Client: My target is a DUF4189 domain-containing protein from unclassified Cyanobacteriota, possibly just one domain of it: MKFAMQTTKLWLASLGLMATATAVRAEPPGVFYSWRATNTDVPQCITQAEEALMAQNLTAIQADATSVAGRSEDITAVFICLDNAVSTPASTTVMIIVAGTDDEQTVAMREALKTSF

The site spans a helix and nearby strand and loop segments. My starting antibody Fv is: VH: QVQLQQSGAELVKPGASVKLSCTPSGFSISRVAIQWVKQRPEQGLEWIGRIFARFDDIKYDPKFQGKATITADTSSNTAYLQLSSLTSEDTAVYYCASPAPGGKNEYIFDYWGQGTTVTVSS VL: DIEMTQSPSSLGVSVGEKVTMSCKSSQNLLDDTNGDNFLAWYQQKPGQSPKLLIYWASTRASGVPDRFTGTGSGTDFTLTISSVKAEDLAVYYCQQFFYLPVTFGAGTKLELK

Predicted starting complex, target first:
């Protein structure tokens, strides 16, 4: 009995510290997206995407052959341009992905990028 | 004012090659597709092809593959059209064209160069 | 290739008259997704480069007078000049840009009587 009670106190104190360590977590950022077909070549899609990011004052623009990303303090946005070369007419699927800390602001940015594109 | 400046007229012999140039004024060729268009009086306007210089991405009308070579040099802000194995059928005015920067489609030609006349004669 | 057929090939008019000209595409130029018609009109005056007049079938380019109107959809398109001026003497070309290769009509030449 004496050893079990003392062991229980030490474990309860340890569990209390572990419980407080796990009780605080920030909410994950909201992620909102849309996509559509366009009747442009991939290079045109990437150029339009980059210019849309700049028009919305996003910075740290990083692009490759099929994607372009930009950032603000609270938002990360990515365009992905996918070649649908087998279709006639030739088309590109553009996907817009926006992640941010405030859902209303993040959704508003997705809609602004859709319009700027 | 924004415009496309083209190289001067060419008088050349059959079988030769010629290289035409097109230089935007007031914007980078990296923002647009530079287009090339042939005009003969009896044939109207024929699209040759286009280049996205930033990506070195080139498309041709199949009728001009083997005849036309489109290139660009982003450091000089200049696109080129080379025509090879010239015949009398190549006598025409050659235009470069492009969208305005910020355009939503690469094949709407807001800007046209002044044209370069190529005359192929023996 | 998409064939673009313009009619008439030439047209004589007096200053102040209304002019219409036709452009027909061998295939549908209407995009199902956005409802856009992939057709443009260009004006080429004697000794000059072509100039964009109309794009998306009905949108006037910047600086184009409102006497120029594009209409139509799908395969049938019309350019209208409501009251012709002497400076409108030109060849008018339609262009499809939905399918590669980009193709132009043979043109309609507008002449003053």
């Amino acid at each position: 009995m004496k050893f079990a009670m003392q062991t229980t106190k030490l474990w309860l104190a340890s569990l209390g510290l572990m419980a407080t360590a796990t009780a605080v977590r920030a909410e994950p950022p909201g992620v909102f997206y849309s996509w559509r077909a366009t009747n442009t070549d991939v290079p045109q899609c990437i150029t339009q995407a980059e210019e849309a990011l700049m028009a919305q004052n996003l910075t740290a623009i990083q692009a490759d052959a099929t994607s372009v990303a930009g950032r603000s303090e609270d938002i990360t946005a990515v365009f992905i341009c996918l070649d649908n070369a087998v279709s006639t007419p030739a088309s590109t699927t553009v996907m817009i992905i926006v992640a941010g800390t405030d859902d209303e602001q993040t959704v508003a940015m997705r809609e602004a990028l859709k319009t700027s594109f | 004012q924004v415009q496309l400046q083209q190289s001067g007229a060419e008088l050349v012999k059959p079988g030769a090659s010629v290289k035409l140039s097109c230089t935007p004024s007031g914007f980078s060729i990296s923002r647009v597709a530079i287009q090339w268009v042939k005009q003969r009086p009896e044939q109207g306007l024929e699209w040759i092809g286009r280049i996205f210089a930033r990506f070195d991405d080139i498309k041709y009308d199949p009728k001009f593959q083997g005849k036309a070579t489109i290139t660009a040099d982003t450091s000089s802000n200049t696109a080129y059209l080379q025509l090879s194995s010239l015949t009398s059928e190549d006598t025409a005015v050659y235009y470069c064209a492009s969208p305005a920067p910020g355009g939503k489609n690469e094949y709407i030609f807001d800007y046209w160069g002044q044209g370069t006349t190529v005359t192929v004669s023996s | 290739d998409i064939e673009m057929t313009q009619s008439p090939s030439s047209l004589g008019v007096s200053v102040g008259e209304k002019v219409t000209m036709s452009c027909k595409s061998s295939q549908n130029l209407l995009d199902d997704t956005n409802g856009d018609n992939f057709l443009a009109w260009y004006q080429q005056k004697p000794g000059q480069s072509p100039k964009l007049l109309i794009y998306w079938a009905s949108t006037r380019a910047s600086g184009v007078p409102d006497r120029f109107t594009g209409t139509g959809s799908g395969t049938d398109f019309t350019l209208t000049i409501s009251s012709v001026k002497a400076e409108d003497l030109a060849v008018y070309y339609c262009q499809q840009f939905f399918y590669l290769p980009v193709t132009f009509g043979a043109g309609t030449k507008l002449e003053l009587k």

Consultant: Numbering runs sequentially along each chain; binder residues carry VH or VL, and the rest are the target's. All structures and binding outcomes here are computed predictions, with no experiment behind them.

Client: Does VH F52N with VL F98Y improve complementarity at the interface?

Consultant: No, predicted binding worsens greatly. VH F52 in CDR-H2 lies against P43 and Q44, and VL F98 in CDR-L3 against N39 and P89. The variant has no reliable pose. Asparagine may cover the helix poorly, but either replacement could be responsible.

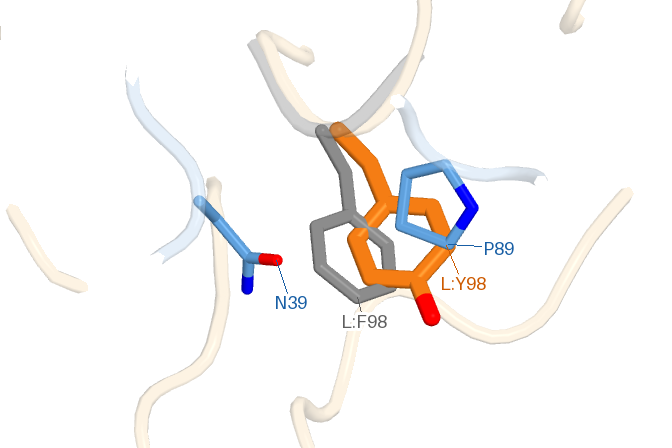
VL F98Y is overlaid on the earlier pose near N39 and P89, with the old side chain gray, the new orange and target residues blue. These views use one predicted model apiece and draw its polar contacts as dashes; the discussion ignores those that don't recur across predictions.

Client: Quick sanity check on VH F52Y with VH K104R: gain, loss, or wash?

Consultant: A large predicted loss. VH K104 in CDR-H3 hydrogen-bonds to the S116 backbone and touches F117. Arginine keeps the charge and tyrosine the ring, so their extra bulk may matter, though the new contacts are uncertain.

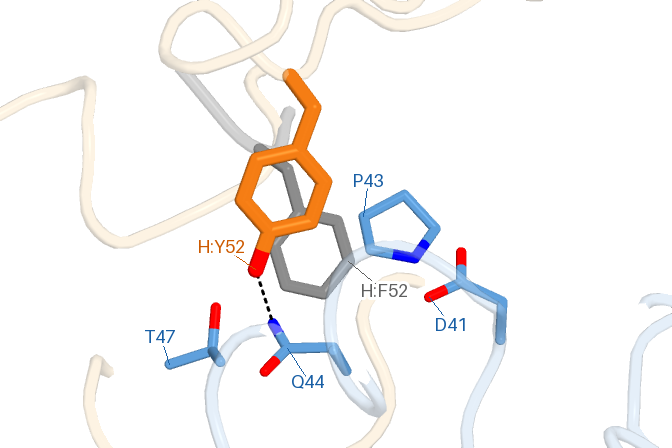
VH F52Y is shown with D41, P43, Q44 and T47.

Client: Where does VH G103D with VH K104D land relative to the best design so far?

Consultant: Far below it in predicted binding. The backbone of VH G103 bonds to Q44. The variant cannot be placed confidently; losing glycine's flexibility and adding two negative charges may unsettle CDR-H3 beside an acidic site.

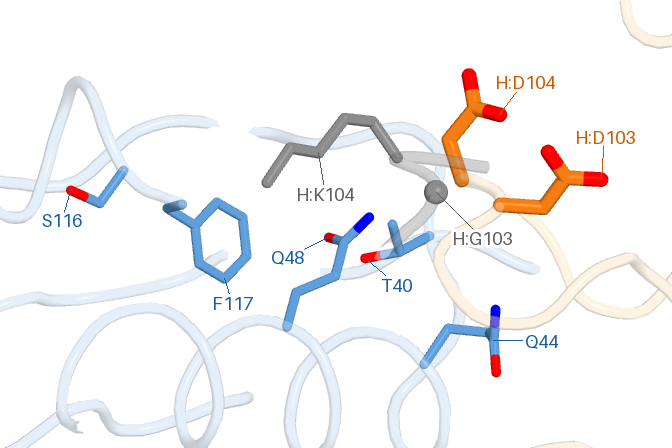
VH G103D and VH K104D are shown with T40, Q44, Q48, S116 and F117.

Client: Does VH D57N with VL T33I improve the fit?

Consultant: No, modelled binding worsens. In CDR-H2, VH N57 rests on P43 as the aspartate does. In CDR-L1, VL T33 only grazes A37, whereas isoleucine lies against A37 and T38. These contacts don't explain the decline.

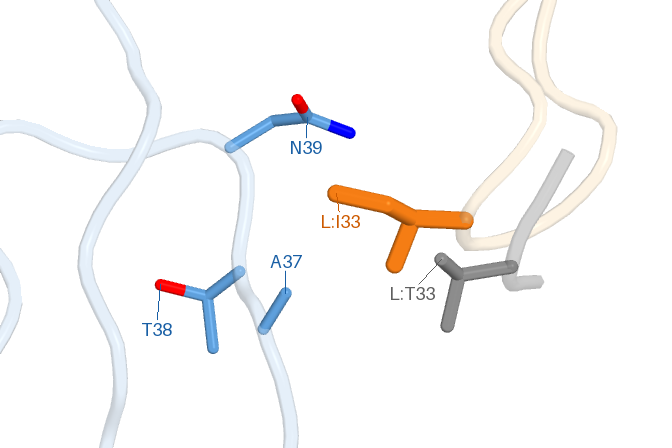
VL T33I is shown with A37, T38 and N39.

Client: VH F52Y with VL T33M: gain, loss, or wash?

Consultant: A large computed loss. This adds a hydroxyl to the ring covering P43 and Q44, and a longer side chain near A37. Either might crowd the interface, but there is no trustworthy pose to check.

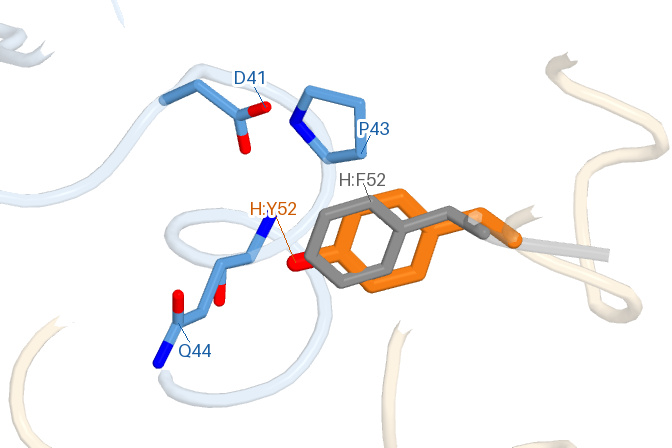
VH F52Y is shown with D41, P43 and Q44.

Client: Where does VH F52Y with VL D31Y land?

Consultant: Far below the best design so far, by prediction. VL D31 in CDR-L1 hydrogen-bonds to N39, which a bulky tyrosine may not manage; the variant's placement is unresolved. The repeated losses cast suspicion on VH F52Y, although it never appears alone.

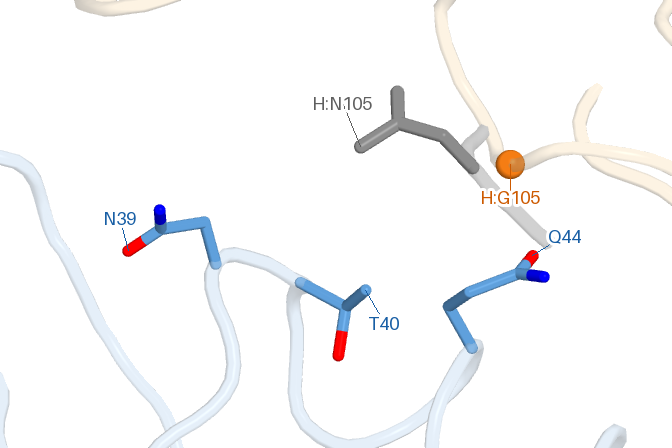
VH N105G is overlaid on the earlier pose near N39, T40 and Q44.

Client: That pairing is out of turn, since VH D57A with VH N105G comes first. Where does that variant land?

Consultant: Far below the best design so far in predicted binding. VH D57 touches P43, and VH N105 in CDR-H3 bonds to the N39 backbone. No dependable pose emerges. Trimming both side chains may remove support, and glycine may loosen the loop.

Client: Does VH Y107L with VL F98Y improve complementarity?

Consultant: No, predicted binding worsens sharply. VH Y107 in CDR-H3 hydrogen-bonds to D41, while leucine makes no lasting contact. VL Y98 leaves N39, lies against T88 and P89, and bonds to the T88 backbone. Elsewhere, VL D36 gains a bond to N39 and VL F38 reaches P89, but VH K104 lets go of S116 and F117, and VL Y99 of P89. The gains apparently cannot compensate.

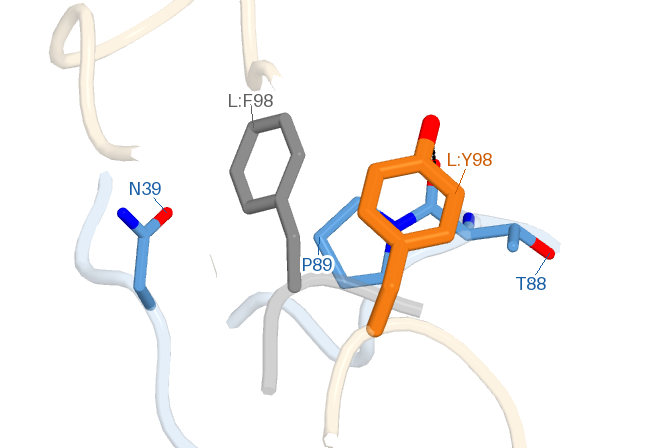
VL F98Y is shown with N39, T88 and P89.

Client: Quick check on VH R31E with VL F98H: gain, loss, or wash?

Consultant: A large modelled loss. VH R31 in CDR-H1 forms a salt bridge with E51, which glutamate would probably repel. Histidine also offers N39 and P89 a smaller, more polar ring. With the pose uncertain, both explanations are inferences.

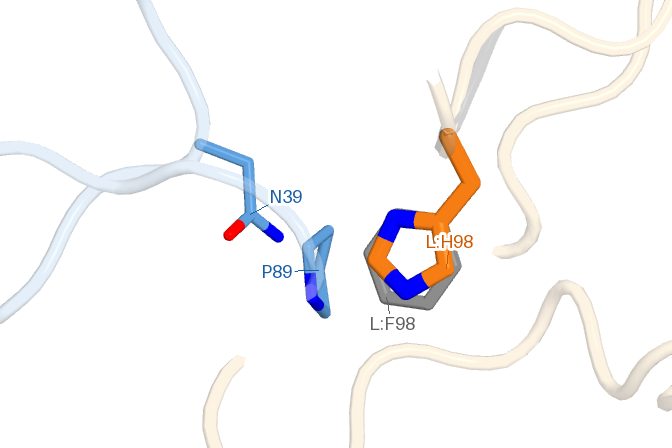
VL F98H is overlaid on the earlier pose near N39 and P89.

Client: Now, in its turn, does VH F52Y with VL D31Y change the best design so far?

Consultant: No, its large predicted loss leaves the starting design in place. Its replacements affect separate contacts, with the helix and with N39, and their effects cannot be separated.

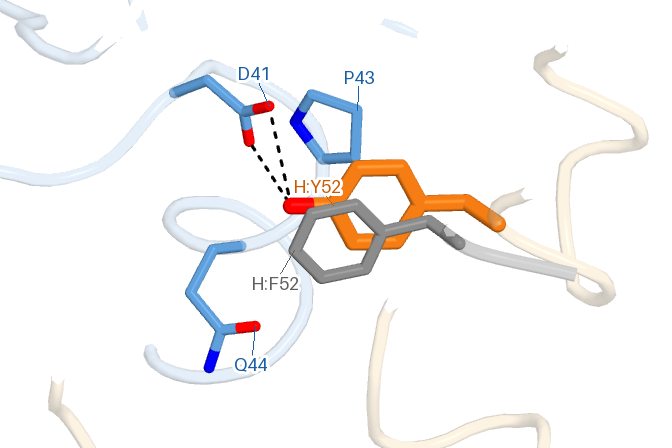
VH F52Y is shown beside D41, P43 and Q44.

Client: Does VH R50F with VH D57I improve the interface?

Consultant: No, expected binding is much worse. VH R50 in CDR-H2 makes a salt bridge with D41 that phenylalanine cannot form, and isoleucine puts a branched hydrocarbon where VH D57 meets P43. The new arrangement is unclear, but losing the charge pair plausibly hurts.

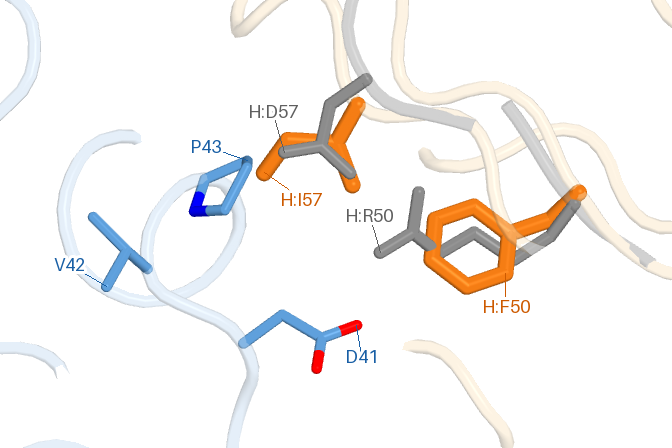
VH R50F and VH D57I are overlaid on the earlier pose near D41, V42 and P43.

Client: VH D57G with VH Y107I: gain, loss, or wash?

Consultant: A large predicted loss. Glycine removes the side chain touching P43, and isoleucine has no hydroxyl to offer D41. Either may contribute, though no convincing pose is available. The starting design still stands.

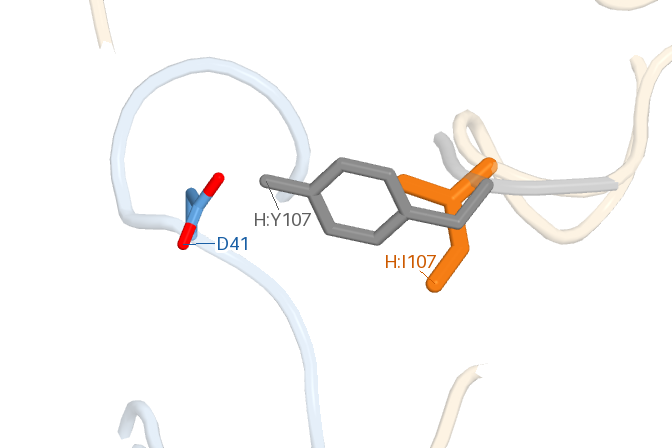
VH Y107I is overlaid on the earlier pose near D41.

Client: Where does VH Y107K with VL Y99V land?

Consultant: Above the best design so far in predicted binding, so both replacements carry forward. VH K107 trades tyrosine's bond to D41 for one to the N39 backbone. In CDR-L3, VL V99 keeps the P89 contact but gives up T88. The backbones of VL F97 and VL F98 gain bonds to N39, and VH N105 switches from that residue's backbone to its side chain. Lysine's side chain can donate hydrogen bonds, unlike leucine's or isoleucine's, which may help; equally, the smaller valine may let its loop settle around N39.

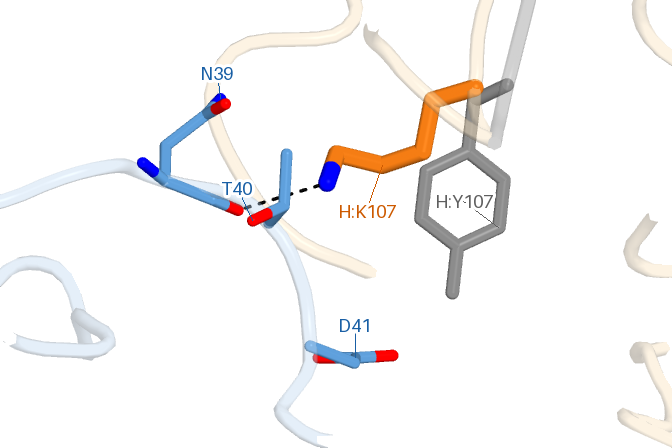
VH Y107K is shown with N39, T40 and D41.

Client: Does VL F38L with VL L100Y improve complementarity?

Consultant: Yes, predicted binding improves, and both are kept. VL L38 in CDR-L1 preserves the contact with N39. In CDR-L3, VL L100 scarcely reaches D41, whereas tyrosine rests against it and hydrogen-bonds to it. That may drive the gain, though no variant isolates it. Meanwhile, VH N105 returns to the N39 backbone, VL F97 loses its bond to N39, and VH K59 loses a salt bridge with D41.

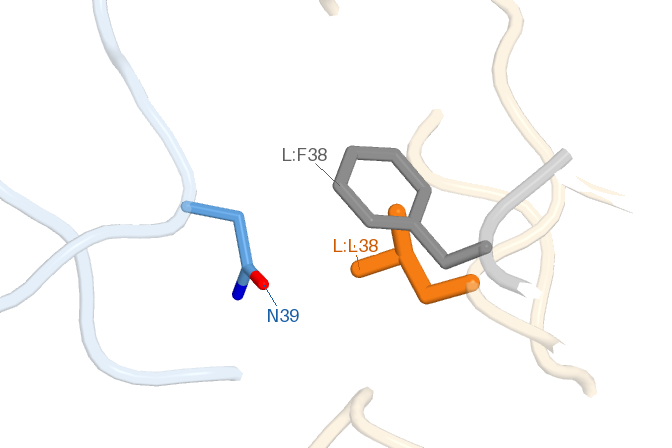
VL F38L is shown with N39.

Client: Quick sanity check on VH E106P with VL V99Y: gain, loss, or wash?

Consultant: A large computed loss. VH E106 in CDR-H3 contacts T40, D41 and Q44 and bonds to the D41 backbone, despite their like charges. Proline retains only Q44. The restored VL Y99 covers P89, which valine by now only brushes, and VH N105, VH K107 and the VL F98 backbone gain bonds to N39. The lost hold on T40 and D41 may outweigh these, but the reversion could also cost something.

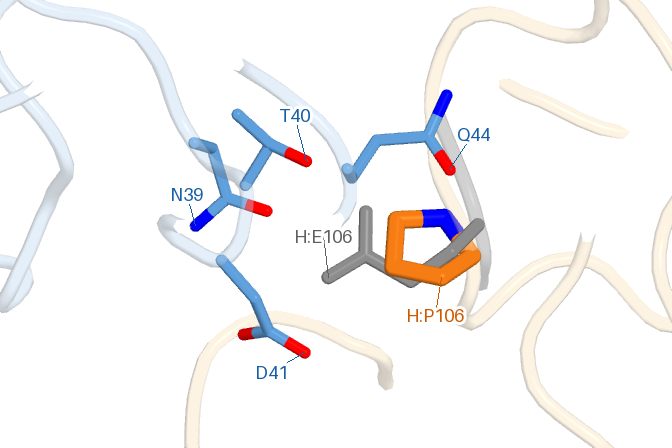
VH E106P is shown with N39, T40, D41 and Q44.

Client: Which design is best overall?

Consultant: The one carrying VH Y107K, VL F38L, VL Y99V and VL L100Y, predicted to bind far better than the start: VH: QVQLQQSGAELVKPGASVKLSCTPSGFSISRVAIQWVKQRPEQGLEWIGRIFARFDDIKYDPKFQGKATITADTSSNTAYLQLSSLTSEDTAVYYCASPAPGGKNEKIFDYWGQGTTVTVSS VL: DIEMTQSPSSLGVSVGEKVTMSCKSSQNLLDDTNGDNLLAWYQQKPGQSPKLLIYWASTRASGVPDRFTGTGSGTDFTLTISSVKAEDLAVYYCQQFFVYPVTFGAGTKLELK

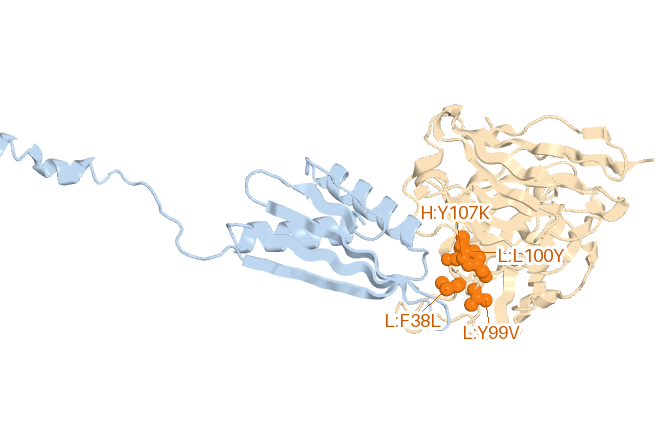
The whole final complex shows the target in pale blue, the binder in pale orange and the changed side chains as orange spheres.

Client: What does this target want from a binder?

Consultant: The predictions favor arginines at VH 31, 50 and 54, facing E51, D41 and E50 respectively, and phenylalanines at VH 52 and 55 around P43, beside VH D57. In CDR-H3, they favor keeping VH G103, K104, N105 and E106, whose hydrogen bonds mostly reach the target's backbone. They also favor two pairs: lysine at VH 107 with a small valine at VL 99, although that lysine has no steady contact in the final model, and leucine at VL 38 against N39 with tyrosine at VL 100 bonding to D41.

They discourage removing the arginine salt bridges, altering VH F52 or VH D57, putting aliphatic side chains at VH 107, and adding acids or proline to the contacting stretch of CDR-H3. Because every variant pairs two replacements, each lesson about a single position remains an inference.